# Designing a nanobody against SSU72 like protein 3

The target is RNA polymerase II subunit A C-terminal domain phosphatase SSU72 like protein 3, from Bos.

Target sequence: IPRLERLQECRDHFEVIFTCVESVYDRVVEELWVREQETFQPVHVINVDMADNAEDATLGSLIICELCERLQQAGNLEDSLVQVLLAAERKTGKSFLHTVCFY

Starting nanobody, numbered sequentially along the chain: QVQLQESGGGLVQPGGSLRLSCSASGSGFVFLLMGWYRQALGKQRELVANIRLNGTANYIDSVKGRFTISRDNAKNMVYLQMNSLKPEDTAVYFCNAVASRGDTPRNSYMYWGQGTQVTVSS

Here is the predicted structure of the unmutated complex.
């Protein structure tokens, strides 16, 4: 059964897609890579893995909200994204997946 | 670790040509996308052209017909042939790549070279 996933855009029109299940992440990345690119704008796909239970889904949602806040506060999102993800991995003990795609 | 090294920049008169080269190194990496961005003084960095591993190339409108991107997958090289150069093409040109490690193919990252200056002036 598919896991909860969330698509979110930052206030500065920075394009980020969050997924909650690794298989969904893989499918989204594959689709974006095979799709005809029109704008050549980067989009970052980030997976925050969430188990199928209320406690982990709540934790994952909080992580995503914090990531969005940090990215909105950053002056240069492309320079800050990796550091924000690394800090969140350290704080939470979770491993994130990240890739850059274009649409 | 990935390193990108540009070469081929220089001074040229309007209407002239230059060929930029970029060497990508990184043991165990696959370079999914390679390309060129440019940044003119006081302006934001902008895409010029990119080329996928399968050879599919894309260009911004202002360089179509004048610039040609190509790559050599065996050597991990990308090239930008710039013809009919105009003063507005003056910029620092940065090699760019999206690459993943073969043992973690589900993660990819952007990498940048240090840049090579292209100056078009009479």
């Amino acid at each position: 059964i598919p896991r909860l996933e969330r698509l979110q855009e930052c206030r500065d029109h920075f394009e980020v897609i969050f997924t909650c299940v690794e298989s969904v992440y893989d499918r989204v990345v594959e689709e974006l890579w095979v799709r005809e690119q029109e704008t050549f704008q980067p989009v970052h796909v980030i997976n925050v893995d969430m188990a199928d239970n209320a406690e982990d889904a709540t934790l994952g949602s909080l992580i995503i909200c914090e990531l969005c806040e940090r990215l909105q506060q950053a002056g240069n999102l492309e320079d800050s994204l990796v550091q924000v993800l690394l800090a969140a991995e350290r704080k939470t003990g979770k491993s994130f997946l990240h890739t850059v795609c274009f649409y | 670790q990935v390193q990108l090294q540009e070469s081929g920049g220089g001074l040229v008169q309007p209407g002239g040509s230059l060929r930029l080269s970029c060497s990508a190194s990184g043991s165990g990496f696959v370079f999914l996308l390679m390309g060129w961005y440019r940044q003119a003084l006081g302006k934001q960095r902008e895409l010029v052209a990119n080329i996928r591993l399968n050879g599919t190339a894309n260009y911004i409108d202002s360089v179509k017909g004048r610039f040609t991107i190509s790559r050599d997958n065996a050597k991990n090289m990308v090239y930008l042939q710039m013809n009919s150069l105009k003063p507005e093409d003056t910029a620092v040109y940065f090699c760019n790549a999206v690459a993943s490690r073969g043992d973690t193919p589900r993660n990819s990252y952007m990498y940048w070279g240090q840049g090579t200056q292209v100056t078009v002036s009479s």

Every structure and effect on binding here is a computed estimate, and none has been measured.

## Around the target's Trp33 and His98

The first mutant combines L33P and R52G. The binder's Leu33, in CDR1, rests on the target's Phe102, while Arg52, in CDR2, lies against the target's Trp33 and hydrogen bonds to its backbone. Is this mutant an improvement over the starting design?

No, it is a predicted step backward, with no reliable placement on the target. Glycine removes a side chain and proline constrains the backbone, so either could be responsible.

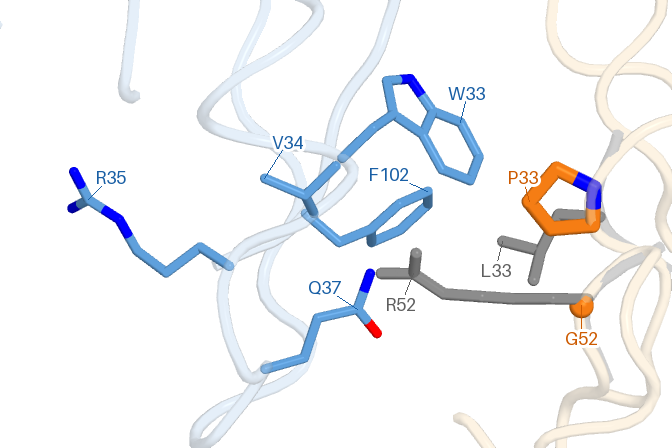
R52G and L33P, laid onto the earlier design's pose near target Trp33 and Phe102, with old side chains gray, new ones orange and target residues blue. The close-ups each come from a single predicted structure, whose polar contacts are dashed; the text follows the consensus of the predictions, so the two can differ.

In CDR3, Ser108 hydrogen bonds along the target strand at His98, Thr99 and Val100, and Tyr109 leans on His98. What is the verdict on S108T with Y109F?

Unfavourable, with weaker predicted binding. One replacement adds a methyl group and the other removes a hydroxyl, yet the binding mode becomes uncertain, leaving no contacts to explain why.

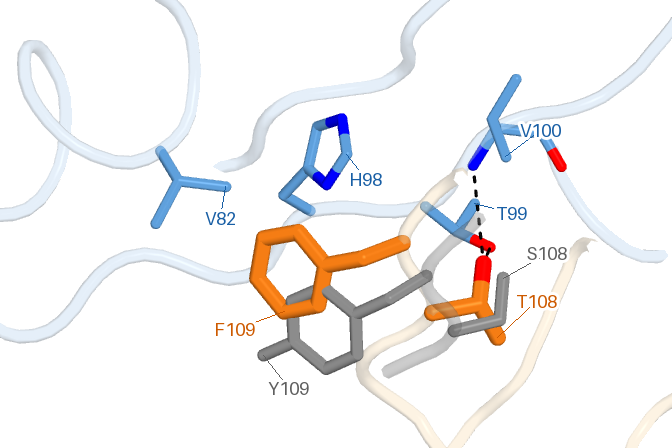
S108T and Y109F beside target Val82, His98, Thr99 and Val100.

The binder's Leu32 touches the target's Trp33. Its Arg106 forms salt bridges with the target's Glu22 and Asp26, and a backbone hydrogen bond to Tyr25. Is binding preserved, improved or reduced following L32Y and R106I?

Reduced, in the prediction, and the complex is poorly defined. Isoleucine cannot pair with acidic side chains, a plausible cost, though the bulkier Tyr32 may also matter.

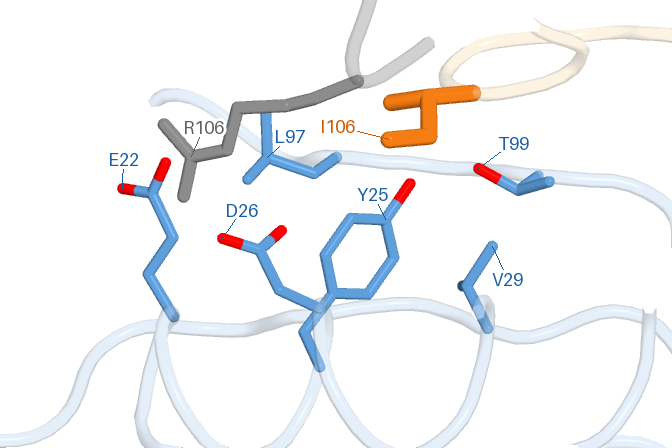
R106I near target Glu22, Tyr25 and Asp26.

N107H and S108Q alter neighbours in CDR3: Asn107 bonds to the backbone of the target's His98, and Ser108 bonds along the same strand. Is this an upgrade or a downgrade?

A large predicted downgrade, without a dependable pose. Glutamine is polar like serine, but may be too long for a position so close to the target's backbone. The histidine's share is unknown.

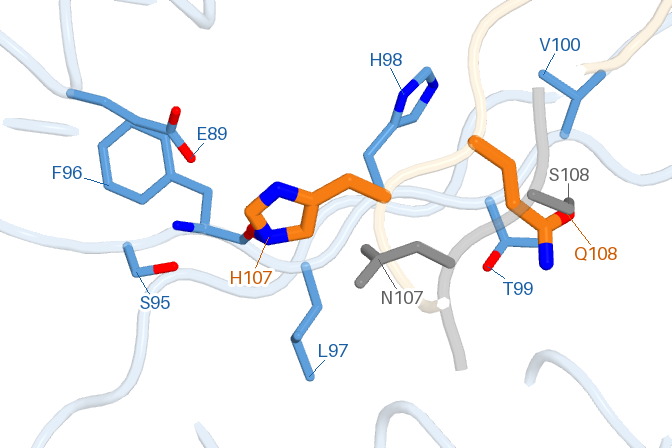
S108Q and N107H along the target strand from Phe96 to Val100.

R52W and R106G replace two binder arginines, the first touching the target's Trp33 and the second its Glu22 and Asp26. Does this mutant improve on the running best?

No, it is predicted to be a long step backward, and it settles into no clear position. Losing the salt bridges and loosening CDR3 with glycine could both hurt, as could fitting a large ring at 52.

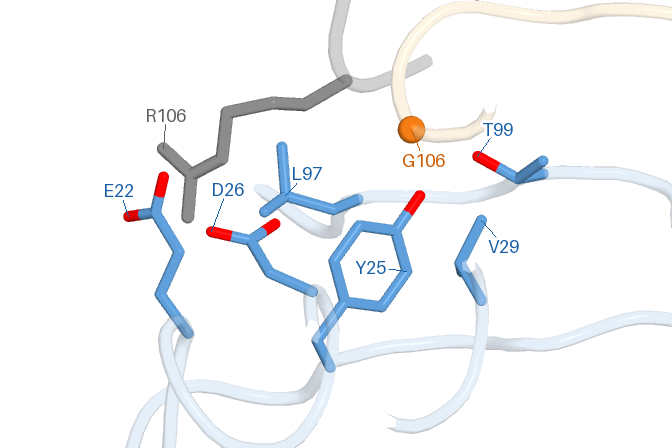
R106G near target Glu22, Tyr25 and Asp26.

## The aromatic patch and the strand beside it

The binder's Leu33 and Asn58 lie against the target's Phe102 and Phe40, respectively. What is the verdict on L33E with N58D?

Strongly unfavourable, with much weaker predicted binding and no trustworthy pose. Both replacements bring negative charge to aromatic surfaces, where a carboxylate would probably give up water without finding a partner.

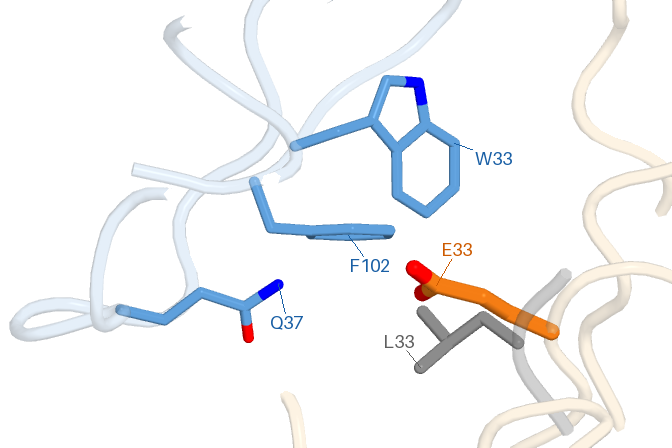
L33E near target Trp33, Gln37 and Phe102.

N50V changes a CDR2 residue with no steady target contact, and S108T changes the serine bonded to the target's His98, Thr99 and Val100. Is binding preserved, improved or reduced?

Predicted binding is reduced, and the docking is uncertain. Asn50 might help shape the binding surface, but the contacts offer no explanation and the two replacements cannot be separated.

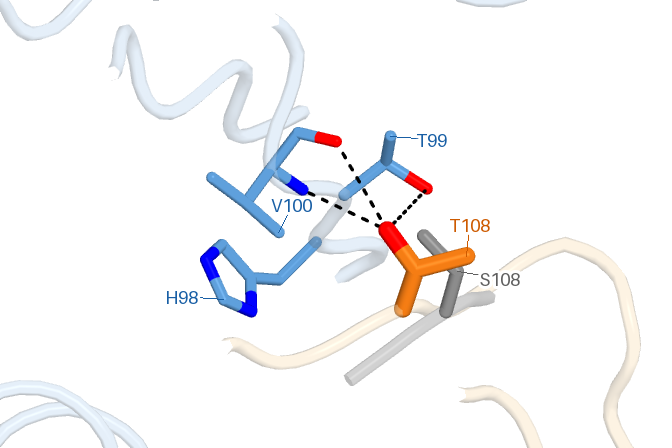
S108T beside target His98, Thr99 and Val100.

N107W and S108I put large hydrophobic side chains in place of the two small polar residues that bond to the target's His98 strand. Is the result an upgrade or a downgrade?

A steep downgrade in the model, which finds no convincing complex. Isoleucine lacks serine's hydroxyl, and the added bulk at either position may keep the two backbones apart.

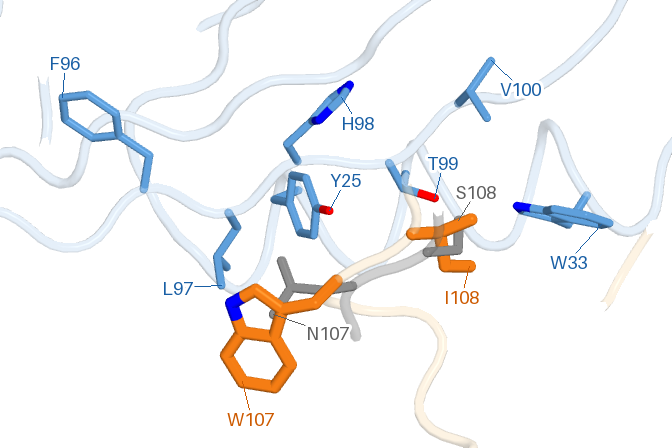
S108I and N107W near target Tyr25, Trp33 and the strand from Phe96 to Val100.

R52F replaces the arginine that contacts the target's Trp33, while S108T again alters the serine on the strand. Is this mutant an improvement over the running best?

No, it is predicted to be on par, so the starting design stays. Phe52 loses the hydrogen bond but lies against the target's Trp33 and Gln37, perhaps a fair exchange. Thr108 keeps the strand bonds and also packs against Thr99, so threonine can fit here.

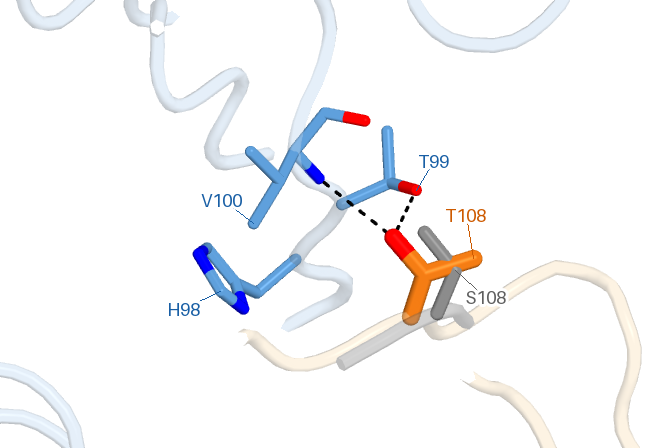
S108T with target His98, Thr99 and Val100.

Now S108T, at the same strand contact, is paired with L33M, where the binder's leucine touches the target's Phe102. What is the verdict?

Favourable: predicted binding improves, and both replacements enter the running best. Met33 reaches the target's Trp33 as well as Phe102, while Thr108 bonds to His98 and Val100 and rests against Thr99. A flexible, nonpolar methionine plausibly fills the space between the two rings, although neither replacement is tested alone.

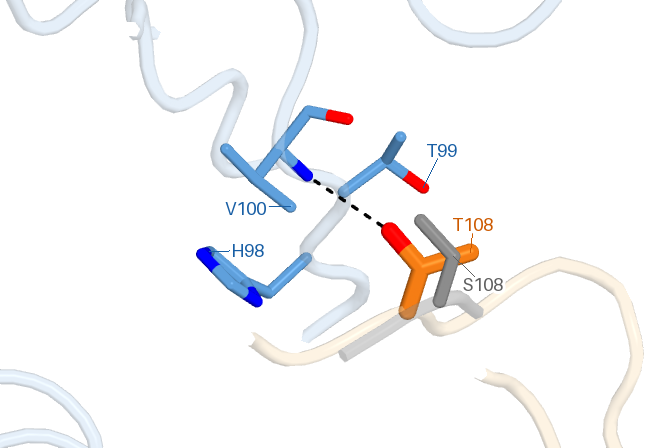
S108T next to the target strand residues His98, Thr99 and Val100.

## CDR3 between strand and helices

In the running best, Arg106 still pairs with the target's Glu22 and Asp26, and Asn107 touches Leu97 and bonds to the His98 backbone. Is binding preserved, improved or reduced following R106Y and N107R?

Greatly reduced, by prediction, with no well-defined pose. An arginine remains in the loop, but one position along it probably points away from the acidic pair, which tyrosine cannot engage in salt bridges.

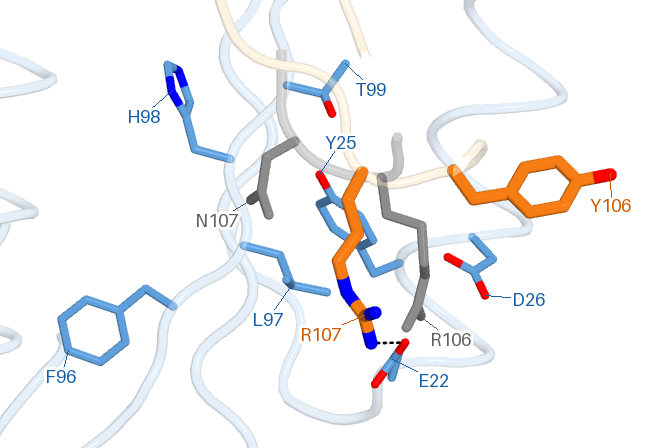
R106Y and N107R near target Glu22, Asp26, Leu97 and His98.

The binder's Met33 spans the target's Trp33 and Phe102, and Tyr109 now touches both Val82 and His98. Is M33G with Y109L an upgrade or a downgrade?

A major predicted downgrade, and the nanobody's placement is doubtful. Both side chains shrink, likely leaving hydrophobic surface uncovered at separate parts of the interface.

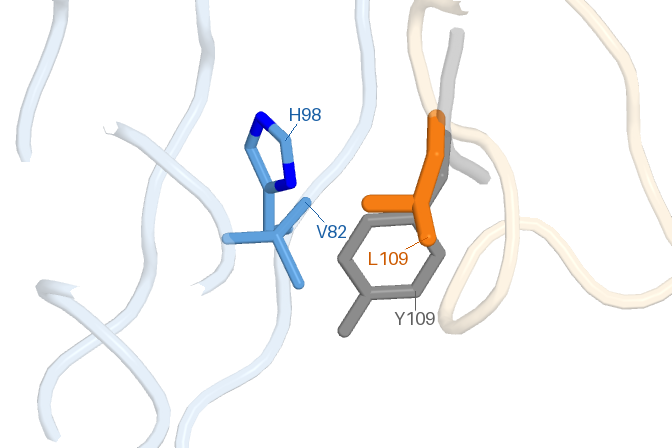
Y109L near target Val82 and His98.

N107V removes the amide that bonds to the target's His98 backbone, at a residue that also touches Leu97. Y109W enlarges the ring lying on Val82 and His98. Is this an improvement over the running best?

Yes, a predicted improvement, and both are carried forward. Val107 only grazes the strand, and Trp109 lies on Val82. Elsewhere, the binder's Pro105 gains contact with the target's Trp33, while Thr108 stops packing against Thr99. These contacts do not clearly explain the gain, though the loop may sit better. The Asn107 hydrogen bond appears dispensable.

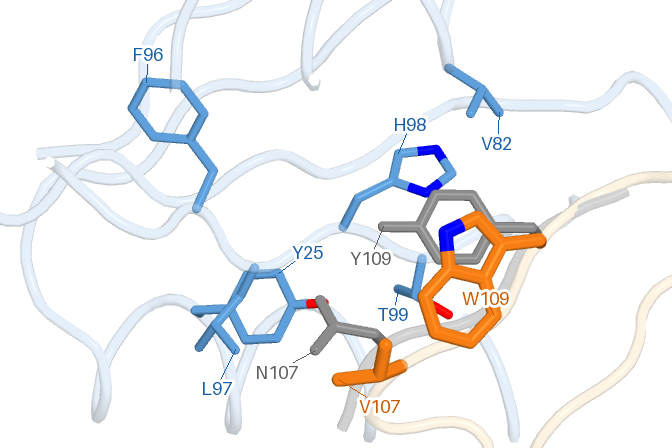
N107V and Y109W near target Val82, Leu97, His98 and Thr99.

The binder's Arg52 bonds to the backbone of the target's Trp33, and Thr108 bonds to His98, Thr99 and Val100. What is the verdict on R52M with T108L?

Very unfavourable: predicted binding is much weaker and no credible pose emerges. Neither new side chain can replace those polar groups. Since Phe52 was tolerated in an earlier pairing, suspicion falls more on leucine crowding the strand.

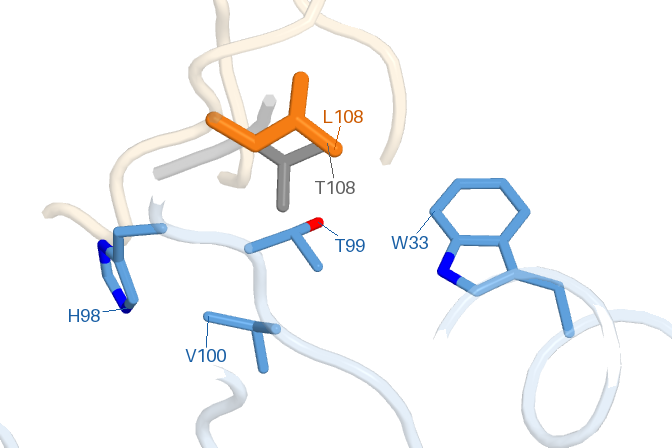
T108L near target Trp33, His98, Thr99 and Val100.

## CDR2 and the CDR3 contacts

N54D changes a CDR2 residue with no lasting target contact. P105L changes a CDR3 proline that rests on the target's Trp33 and makes a backbone hydrogen bond to Thr99. Is binding preserved, improved or reduced?

Improved, according to the model, and the running best takes both. Leu105 keeps the same partners, and Asp54 remains off the interface. Leucine may cover the tryptophan better or let the loop relax, but the unchanged contacts leave the cause open.

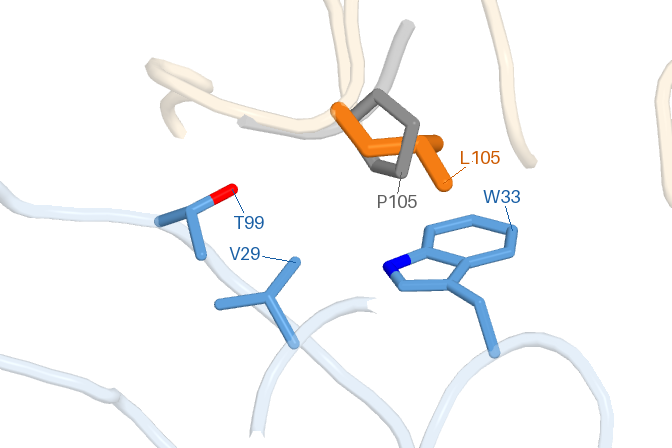
P105L near target Val29, Trp33 and Thr99.

Trp109 now reaches the target's Val82, Leu85 and His98, while Thr108 holds the strand through both backbone and side chain. Is T108A with W109Y an upgrade or a downgrade?

A large predicted downgrade. Ala108 makes backbone bonds to Thr99 and Val100, but the hydroxyl's bonds and the His98 pairing are gone. Tyr109 touches only His98, leaving Val82 and Leu85. Weaker strand bonding and lost helix contact probably both contribute.

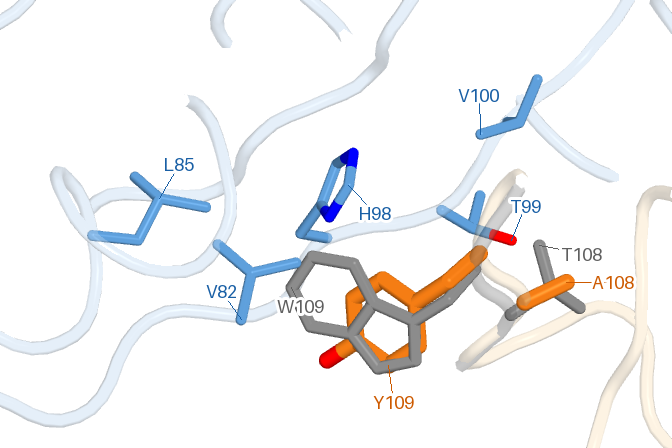
T108A and W109Y near target Val82, Leu85, His98, Thr99 and Val100.

Y59E replaces a CDR2 tyrosine that just brushes the target's Phe40, and T108S returns the threonine bonded to His98, Thr99 and Val100 to serine. Is this an improvement over the running best?

Yes, an improvement in predicted binding, and both are kept. Ser108 makes the same hydrogen bonds as threonine, and Glu59 has no steady target contact. The interface does not reveal why this helps, or which replacement is responsible.

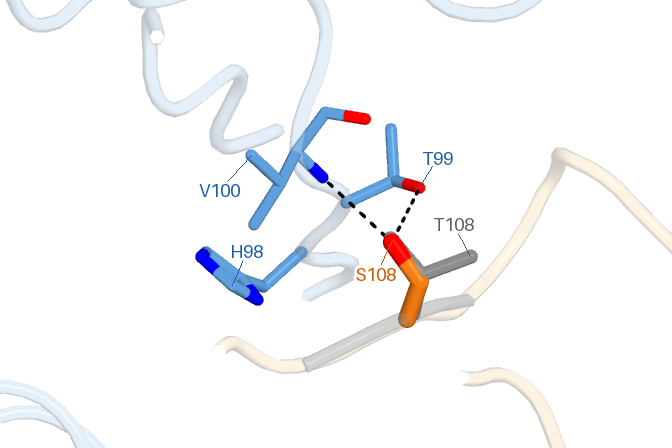
T108S beside target His98, Thr99 and Val100.

## What the target wants from a binder

This last mutant is the best overall, with a confidently modelled interface and predicted binding far better than the start. It carries L33M, N54D, Y59E, P105L, N107V and Y109W, with serine restored at 108.

Final sequence: QVQLQESGGGLVQPGGSLRLSCSASGSGFVFLMMGWYRQALGKQRELVANIRLDGTANEIDSVKGRFTISRDNAKNMVYLQMNSLKPEDTAVYFCNAVASRGDTLRVSWMYWGQGTQVTVSS

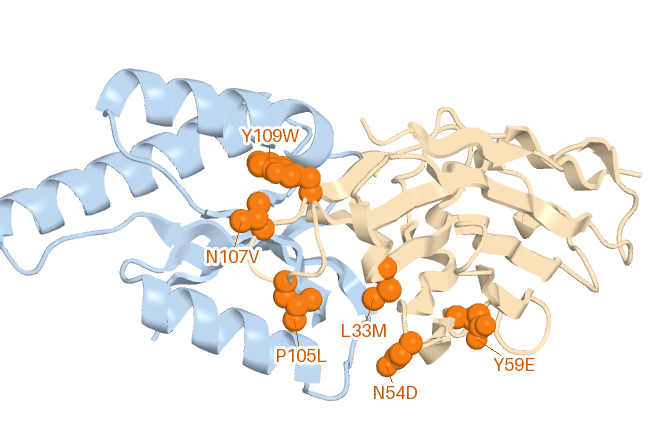
The whole final complex, with the target pale blue, the binder pale orange and side chains that differ from the start as orange spheres.

Because replacements always come in pairs, preferences at single positions are inferences. The predictions favor a CDR3 that pairs with the target strand from His98 to Val100, using a small hydroxyl side chain, serine or threonine, at binder position 108. They favor arginine at 106 for the target's Glu22 and Asp26, and tryptophan at 109, which in the final model covers Leu81, Val82, Leu85 and His98. Valine is acceptable at 107.

On the target's aromatic surface, the predictions favor mostly nonpolar contacts: binder Leu32 and Leu105 on Trp33, Met33 and Val98 on Phe102, Leu47 and Asn58 on Phe40, and Met110 on Pro42 and Val100. Arg52 both bonds to and packs against the target's Trp33, though phenylalanine may serve there too.

The changes to avoid, as predicted, are removing the positive charge at 106, putting a bulky side chain or alanine at 108, shrinking the ring at 109, and placing glycine, proline or glutamate at 33. Acidic replacements fare well in the mutants that put them at 54 and 59, away from steady contact, and poorly in the one that sets them against the target's aromatic rings.